Mutating a minibinder against an EthD domain-containing protein

The target is an EthD domain-containing protein, with this sequence: MIKMTMLLKRNPKLTQEEFVKHHIEKHGPLFRQIPEAKDHVIRYLQTHPIKEKSAVIGVNDFDGTAELWFDSVDGLDKVLSSDFYKEKVWPDELTFLDHANTLVMLGYQDDIIGDITELK

The starting minibinder has this sequence: GEEKLKELKELIEEAENTDPDDYKKMKKALNKIAYFIHDNGAEFLSDDDFQEVYKAMEKIKERLKGKGKLAHAMPLEYILTFLLNQMKKANQ

This is the structural model for those sequences.
Amino acid sequence: MIKMTMLLKRNPKLTQEEFVKHHIEKHGPLFRQIPEAKDHVIRYLQTHPIKEKSAVIGVNDFDGTAELWFDSVDGLDKVLSSDFYKEKVWPDELTFLDHANTLVMLGYQDDIIGDITELK
Amino acid sequence: GEEKLKELKELIEEAENTDPDDYKKMKKALNKIAYFIHDNGAEFLSDDDFQEVYKAMEKIKERLKGKGKLAHAMPLEYILTFLLNQMKKANQ
């Protein structure tokens, strides 16, 4: 099992609020429609910035995350190279993401405190 | 017209001059082209300019064969698919 973590920057044509709305209400459901995702995507989460500030940490100016767990790298490749992803999902990303400034990593998950995949 | 063609050719030249092993620069260069095509379409291209643009994009794809990751592959596939669909419509 591997995790893809995306730190998202919004398309500058959108406000933050427009980005968050599109991400949740349009893009999330569209991604769920990928036929290959039911076989290979274990979990898909989005997060969006809170307005409250910490007294102790500063944060970078990202607009949200996409966090996806796949059964394998091969499963990830099947989903993200699928016809549905290429024809529907990635073109939707152009409308609300800034791909050039979005960061992506793939990693293994080690549970240090609690089991994150069991959280609700 | 001519202003859009000039801008598109400059974006393609940037990608052509980018080191294919420089992941960050290549990702940015290819996305600039994909976003330009998404925002402007390709109907402003003459038939000759269209063929020149399509050939240039395929040449860039060939330079990246076996080097491309998702970030490289998606903008290239978007651009080429968009141009192919434009060509099919023009032939109808």
């Amino acid at each position: 099992m591997i995790k893809m973590t995306m730190l998202l920057k919004r398309n500058p044509k959108l406000t933050q609020e427009e980005f968050v709305k599109h991400h949740i209400e349009k893009h999330g459901p569209l991604f769920r429609q990928i036929p290959e995702a039911k076989d290979h995507v274990i979990r898909y989460l989005q997060t969006h910035p809170i307005k409250e500030k910490s007294a102790v940490i500063g944060v970078n100016d990202f607009d949200g995350t996409a966090e996806l767990w796949f059964d394998s790298v091969d499963g990830l490749d099947k989903v993200l190279s699928s016809d549905f992803y290429k024809e529907k999902v990635w073109p939707d990303e152009l409308t609300f993401l800034d791909h050039a400034n979005t960061l992506v990593m793939l990693g293994y998950q080690d549970d240090i405190i609690g089991d994150i995949t069991e959280l609700k | 017209g001519e202003e859009k063609l000039k801008e598109l050719k400059e974006l393609i030249e940037e990608a052509e001059n980018t080191d294919p092993d420089d992941y960050k620069k290549m990702k940015k260069a290819l996305n600039k082209i994909a976003y330009f095509i998404h925002d402007n379409g390709a109907e402003f291209l003459s038939d000759d300019d269209f063929q020149e643009v399509y050939k240039a994009m395929e040449k860039i794809k060939e330079r990246l064969k076996g080097k491309g990751k998702l970030a490289h592959a998606m903008p290239l596939e978007y651009i080429l698919t968009f141009l192919l669909n434009q060509m099919k419509k023009a032939n109808q």

All structures and outcomes here come from computer prediction rather than measurement, and real binding may differ.

1. With Y23->D in the binder, the modelled interface is essentially unchanged. Position 23 lies in helix 2 and makes no lasting contact with the target as either tyrosine or aspartate, which probably explains why an aromatic ring can be traded for a negative charge. The starting design remains the running best.

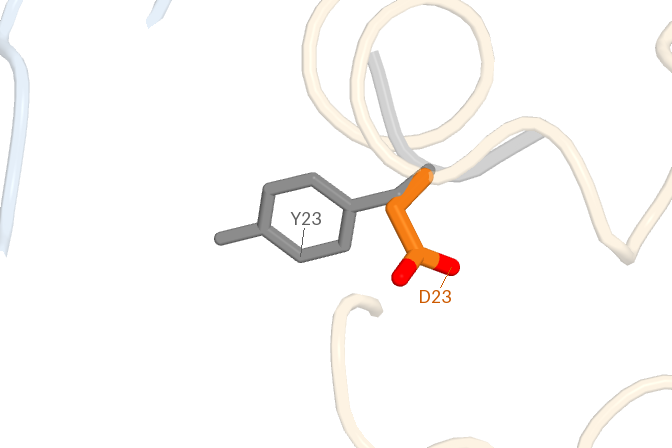
Y23->D, with the old side chain in gray and the new one in orange; target residues, blue in the close-ups, are too distant to appear here. In every panel, a dashed line is a polar contact in that particular model; the text goes by what most predictions agree on, which may be fewer bonds.

2. The pair N31->S and T81->V is predicted to impair binding. Binder N31, in helix 2, only grazes target W90, H99 and A100, while binder T81, in helix 4, has no consistent contact. The candidate cannot be placed reliably on the target, and such slight contacts do not explain why. The pair is dropped.

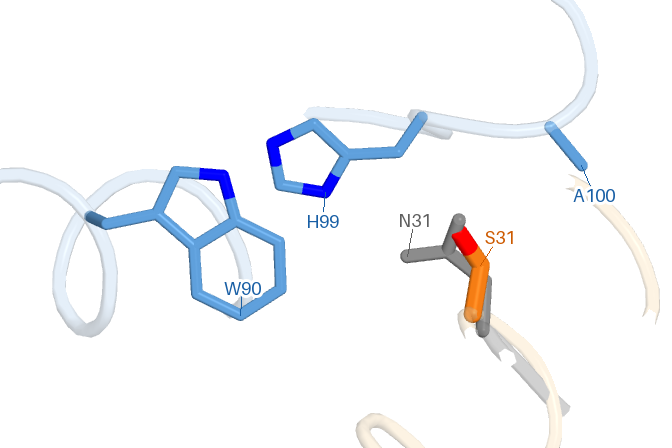
N31->S beside target W90, H99 and A100.

3. Introducing A34->F and L70->K makes the modelled interface deteriorate sharply. Binder A34, in helix 2, just reaches target W90, and binder L70, in helix 4, rests against target L80. No dependable binding pose emerges. Phenylalanine may crowd the tryptophan, or lysine may put a charge where a nonpolar contact was, but the two effects cannot be separated.

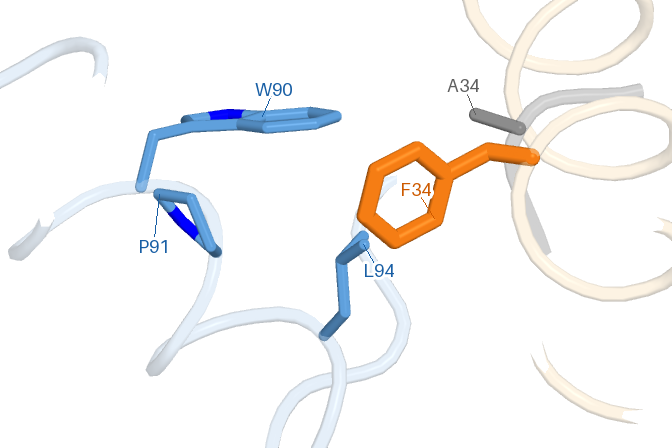
A34->F near target W90, P91 and L94, with the candidate overlaid on the earlier design's pose.

4. On its own, T81->V is predicted to leave binding about the same, and it is not kept. Valine resembles threonine in shape but lacks the hydroxyl, and neither holds a contact with the target here. This suggests that the setback in candidate 2 comes from N31->S, or from the combination, in the starting background.

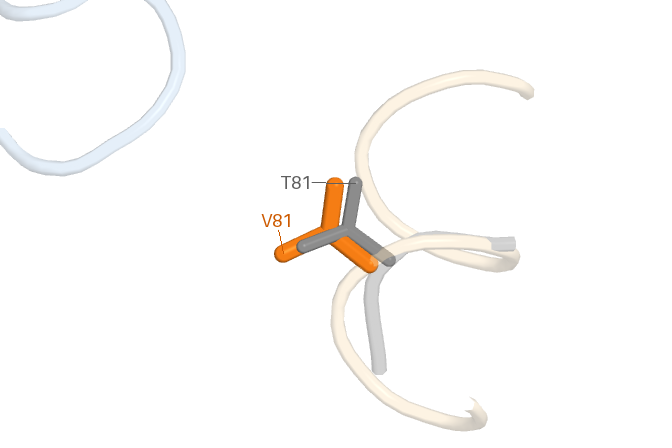
T81->V, with no target residue near enough to be shown.

5. Together, Y35->A and Y78->R are expected to hurt badly. Binder Y35, in helix 2, lies against target L94 and hydrogen bonds to the backbone of L97 and H99, as well as to the H99 side chain. Binder Y78, in helix 4, covers target W90, P91 and L94. Alanine removes one ring and arginine brings charge to the other's nonpolar patch. Either could account for the lack of a trustworthy pose.

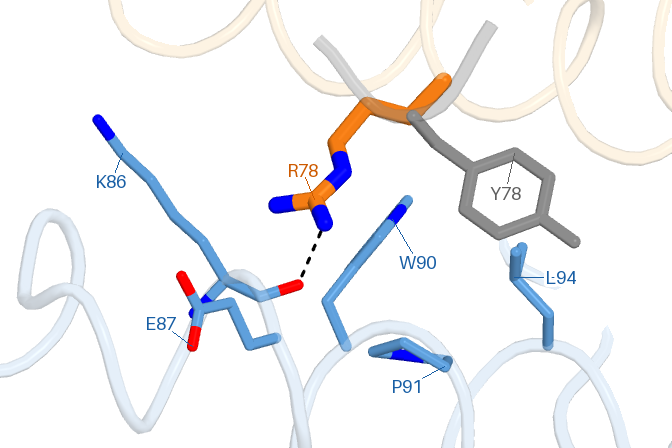
Y78->R among target K86, E87, W90, P91 and L94.

6. With M57->L and M74->Q, the modelled interface improves. Binder position 57, in helix 3, has no regular target contact before or after. In helix 4, M74 lies against target Y85, K86 and W90, whereas Q74 only brushes target L80 and S81. Binder Y78 now leans on target Y85 and hydrogen bonds to the L80 backbone, and binder H38 gains contact with target T95. In exchange, binder K28, P75 and Y78 lose their contacts with target A100, W90 and P91, respectively. Removing methionine may let the tyrosine settle into a better site, although neither mutation is tested alone. Both enter the running best.

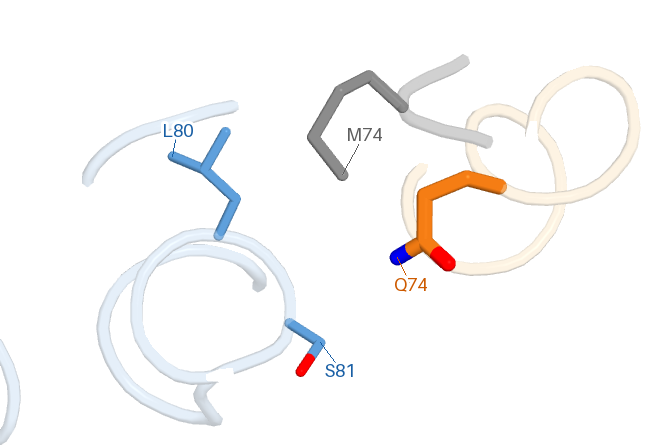
M74->Q near target L80 and S81, with the old binder overlaid on the new pose.

7. Combining K27->L with Y78->E is predicted to impair binding severely, and the candidate has no reliable placement. Binder K27, in helix 2, hydrogen bonds to the backbone of target H99 and T102, which a leucine side chain cannot do. Glutamate, in turn, is a poor substitute for the Y78 ring against target Y85, K86 and W90. Either loss could be responsible.

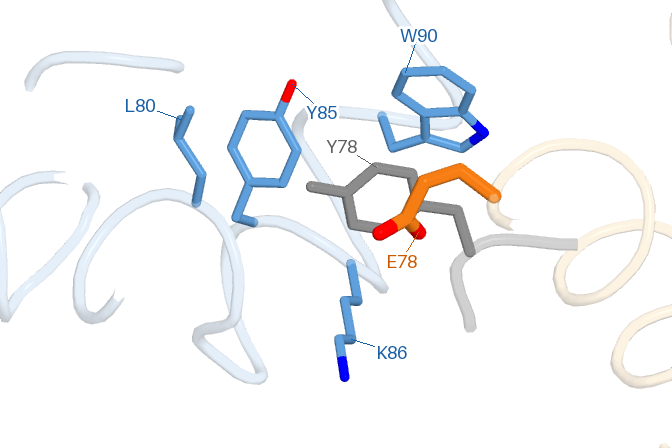
Y78->E with target L80, Y85, K86 and W90.

8. The single mutation Y35->L causes the modelled interface to deteriorate greatly, leaving the pose uncertain. Leucine could in principle still cover target L94, but it is shorter than tyrosine and has no hydroxyl for the hydrogen bonds to target L97 and H99. Nonpolar character alone appears insufficient at this position.

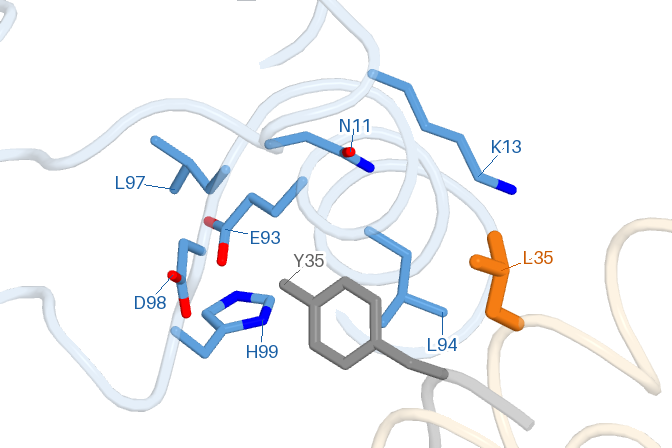
Y35->L in the target region that includes L94, L97, D98 and H99.

9. Q74->L plus I79->W is expected to hurt considerably. In helix 4 of the running best, Q74 lightly touches target L80 and S81, and I79 sits against target W90. The candidate finds no convincing pose. A second tryptophan may be too bulky beside W90, though the loss of the polar amide at position 74 could also matter.

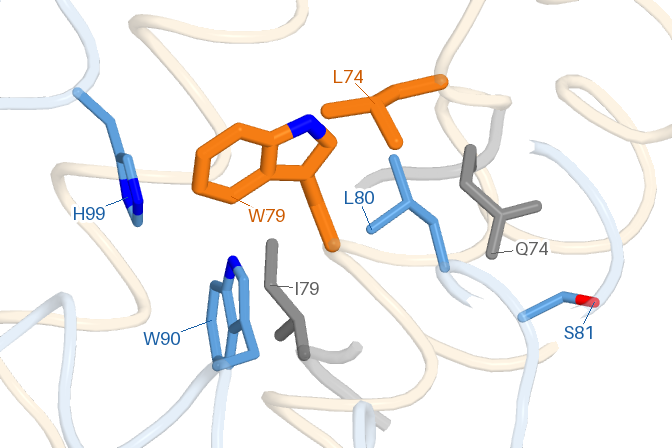
Q74->L and I79->W near target L80, S81, W90 and H99, with the candidate overlaid on the earlier design's pose.

10. N85->Q is predicted to improve binding markedly. Binder N85, in helix 4, hardly reaches target E87, while glutamine forms a hydrogen bond to that residue's backbone. The two side chains carry the same amide, so the extra methylene probably supplies the reach needed to turn a near miss into a bond. The mutation joins M57->L and M74->Q in the running best.

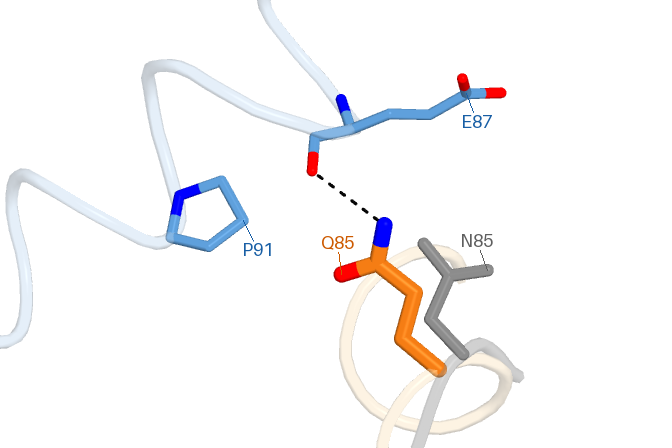
N85->Q next to target E87 and P91.

11. After Y78->M, the modelled interface deteriorates substantially. Methionine still lies against target Y85, K86 and W90, but the hydrogen bond to the L80 backbone is gone. Binder N31 also loses its hold on target H99 and A100, and binder I79 on W90. A new salt bridge from binder E77 to target K86 does not compensate. The tyrosine's rigid ring and hydroxyl may help position the whole binder.

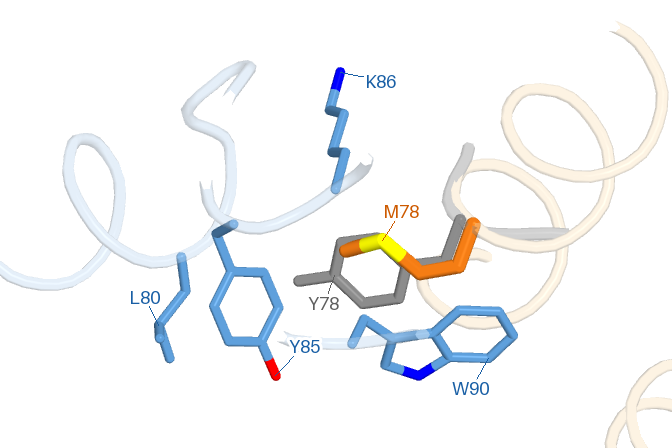
Y78->M surrounded by target L80, Y85, K86 and W90.

12. Shortening a side chain with I79->V is expected to hurt a great deal. Valine, one carbon smaller, no longer keeps contact with target W90. Binder Q74 and P75 meet W90 instead, and binder Y78 picks up target P91 while losing its bond to the L80 backbone. Binder N31 slips from target H99 and A100. This partly resembles the starting arrangement, suggesting that isoleucine helps hold the newer one.

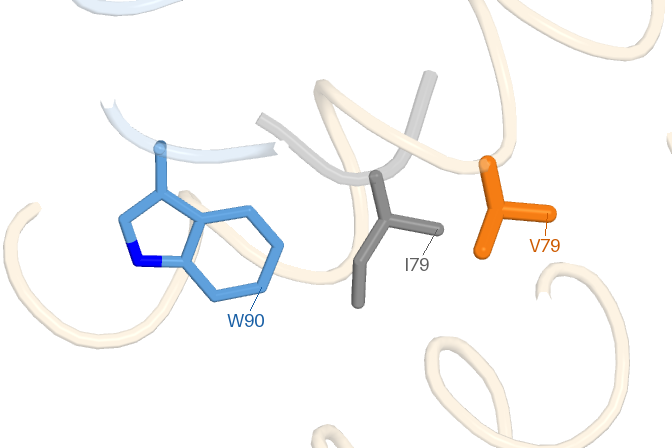
I79->V beside target W90.

13. Q74->N is predicted to impair binding strongly, and no well-defined pose remains. The glutamine makes only glancing contact with target L80 and S81, so the contacts do not explain an effect this large. Asparagine keeps the amide but is shorter and less favorable in a helix, which might disturb binder helix 4.

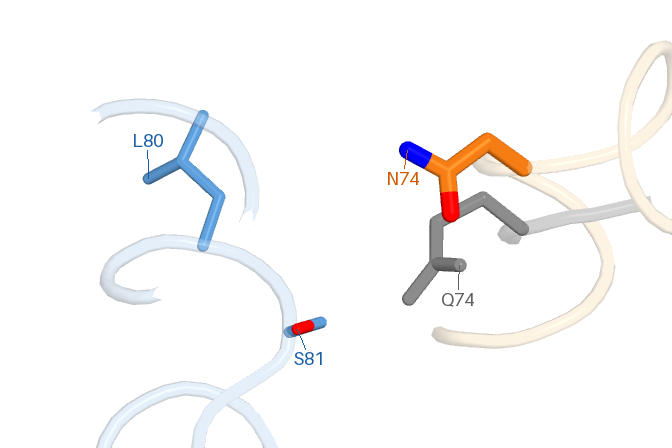
Q74->N near target L80 and S81.

14. When N31->S accompanies I79->V, the modelled interface deteriorates heavily. Packing of binder position 31 against target H99 and A100 fades to a light touch, as does that of position 79 against W90. Binder Y35 also loses its hydrogen bond to the target H99 side chain. Since I79->V alone already brings a large setback, the serine cannot be singled out for blame.

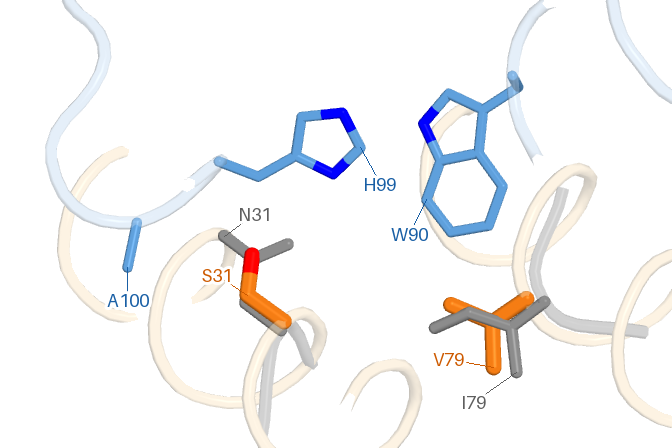
N31->S and I79->V with target W90, H99 and A100.

15. Y35->R is expected to hurt substantially. Arginine hydrogen bonds to the backbone of target L94 and L97, but gives up tyrosine's packing on L94 and its bonds to H99. Taken with the leucine result, this suggests that the site needs a nonpolar face and a hydrogen-bonding tip together, in the geometry that tyrosine offers.

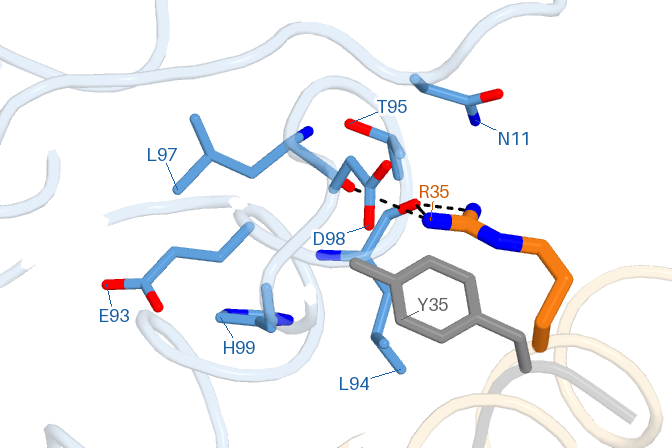
Y35->R along the target stretch that includes L94, T95, L97 and H99.

16. K27->T and H38->N, both in binder helix 2, are predicted to impair binding greatly. Threonine loses the lysine's hydrogen bonds to the backbone of target H99 and T102, while asparagine preserves histidine's contact with target L94. Binder N31 parts from target H99 and binder I79 from W90, although the salt bridge from binder E77 to target K86 appears again. The lost reach at position 27 is a plausible cause, but it is not isolated.

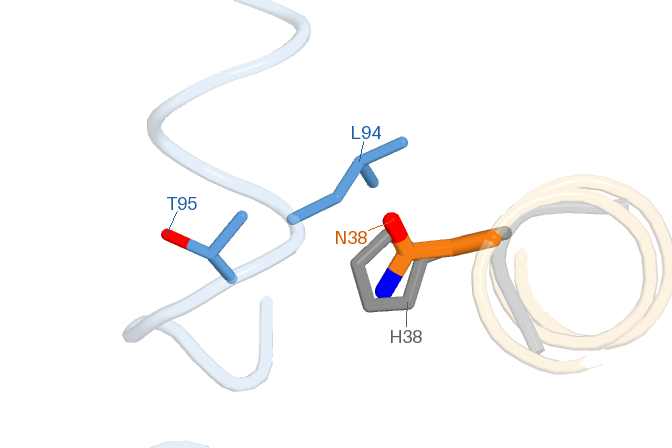
H38->N beside target L94 and T95.

17. With Y78->D and F82->W, the modelled interface deteriorates drastically and the binder's placement becomes uncertain. Short, charged aspartate is unlikely to reproduce either tyrosine's packing or its bond to the target L80 backbone. Binder F82, one turn along helix 4, fits against target W90, P91 and L94, where tryptophan may be too large. The individual shares are unknown, though Y78 is sensitive even when changed alone.

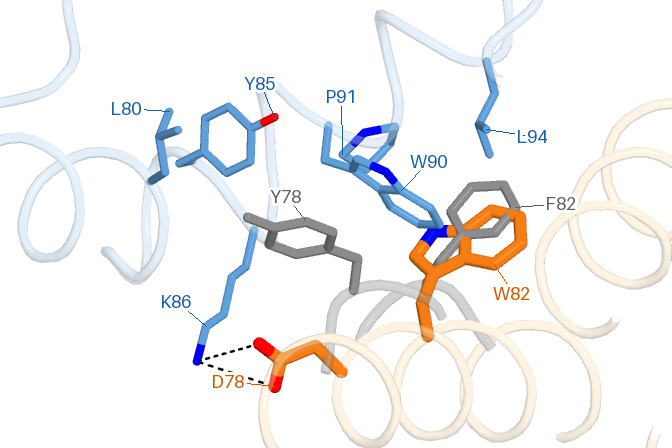
Y78->D and F82->W against target L80, Y85, K86, W90, P91 and L94.

18. A34->G is expected to hurt. In the running best, the methyl group of binder A34 rests on target W90, whereas glycine only skims W90 and L94. Binder N31 also loses its packing against target H99 and A100. Glycine probably leaves a small gap and may make helix 2 more flexible, so alanine stays.

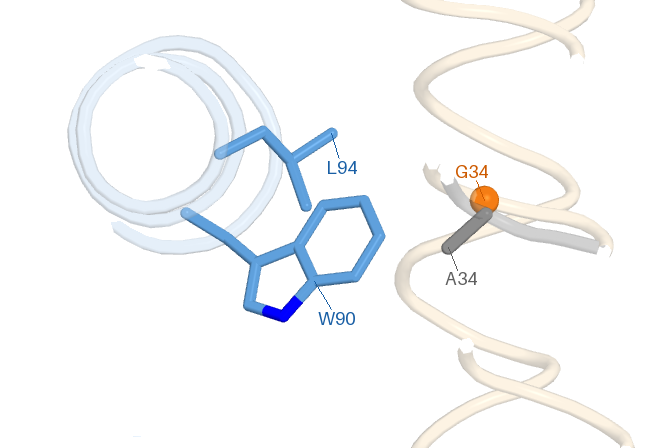
A34->G near target W90 and L94.

19. The pair N31->S and P75->T is predicted to improve binding. Binder S31 keeps contact with target A100 but not H99. Binder Y35 now packs against H99 in place of hydrogen bonding to its side chain, and binder E77 forms the salt bridge with target K86. Neither proline nor threonine at position 75 makes a persistent contact, but removing proline may relax helix 4. Given its earlier pairings, the serine's effect seems to depend on context, and neither mutation can be credited alone. Both are carried into the running best.

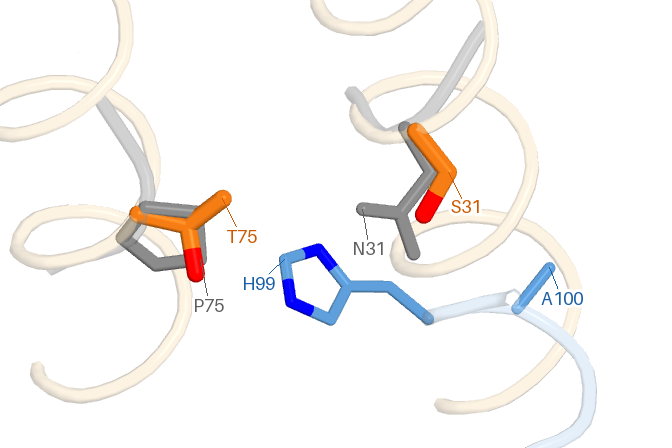
N31->S and P75->T, with target H99 and A100.

Candidate 19 is the best design overall. It carries N31->S, M57->L, M74->Q, P75->T and N85->Q, and its confidently modelled interface is greatly improved over the start. Its sequence is: GEEKLKELKELIEEAENTDPDDYKKMKKALSKIAYFIHDNGAEFLSDDDFQEVYKALEKIKERLKGKGKLAHAQTLEYILTFLLQQMKKANQ

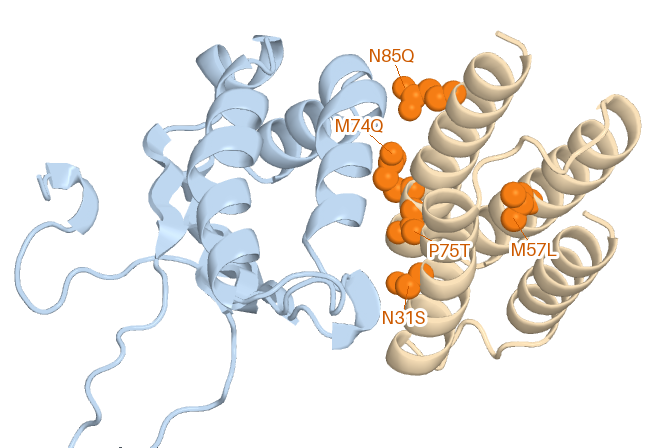
The final complex, with the target in pale blue, the binder in pale orange and the side chains that differ from the start as orange spheres.

Against this target, the predictions favor a close nonpolar fit around its W90, P91 and L94, supplied by binder A34, I79 and F82. Binder Y35 and Y78 flank that patch, each combining ring packing with hydrogen bonding to the target backbone: Y35 at L97 and H99, and Y78 at L80.

At the edges, the predictions favor polar side chains with enough reach. Binder K27 bonds to the backbone of target H99 and T102, and binder Q85 to that of E87, the clearest gain from a single mutation. Glutamine is also preferred at binder position 74, and S31 with T75 is favored as a pair. Binder H38 covers target L94 and T95, while binder D39 and E77 form salt bridges with target K13 and K86, though none of these is tested alone.

The predictions argue against replacing either tyrosine or shortening A34, Q74 or I79. Larger aromatics at binder positions 34, 79 and 82 also look risky, although each appears only alongside another mutation.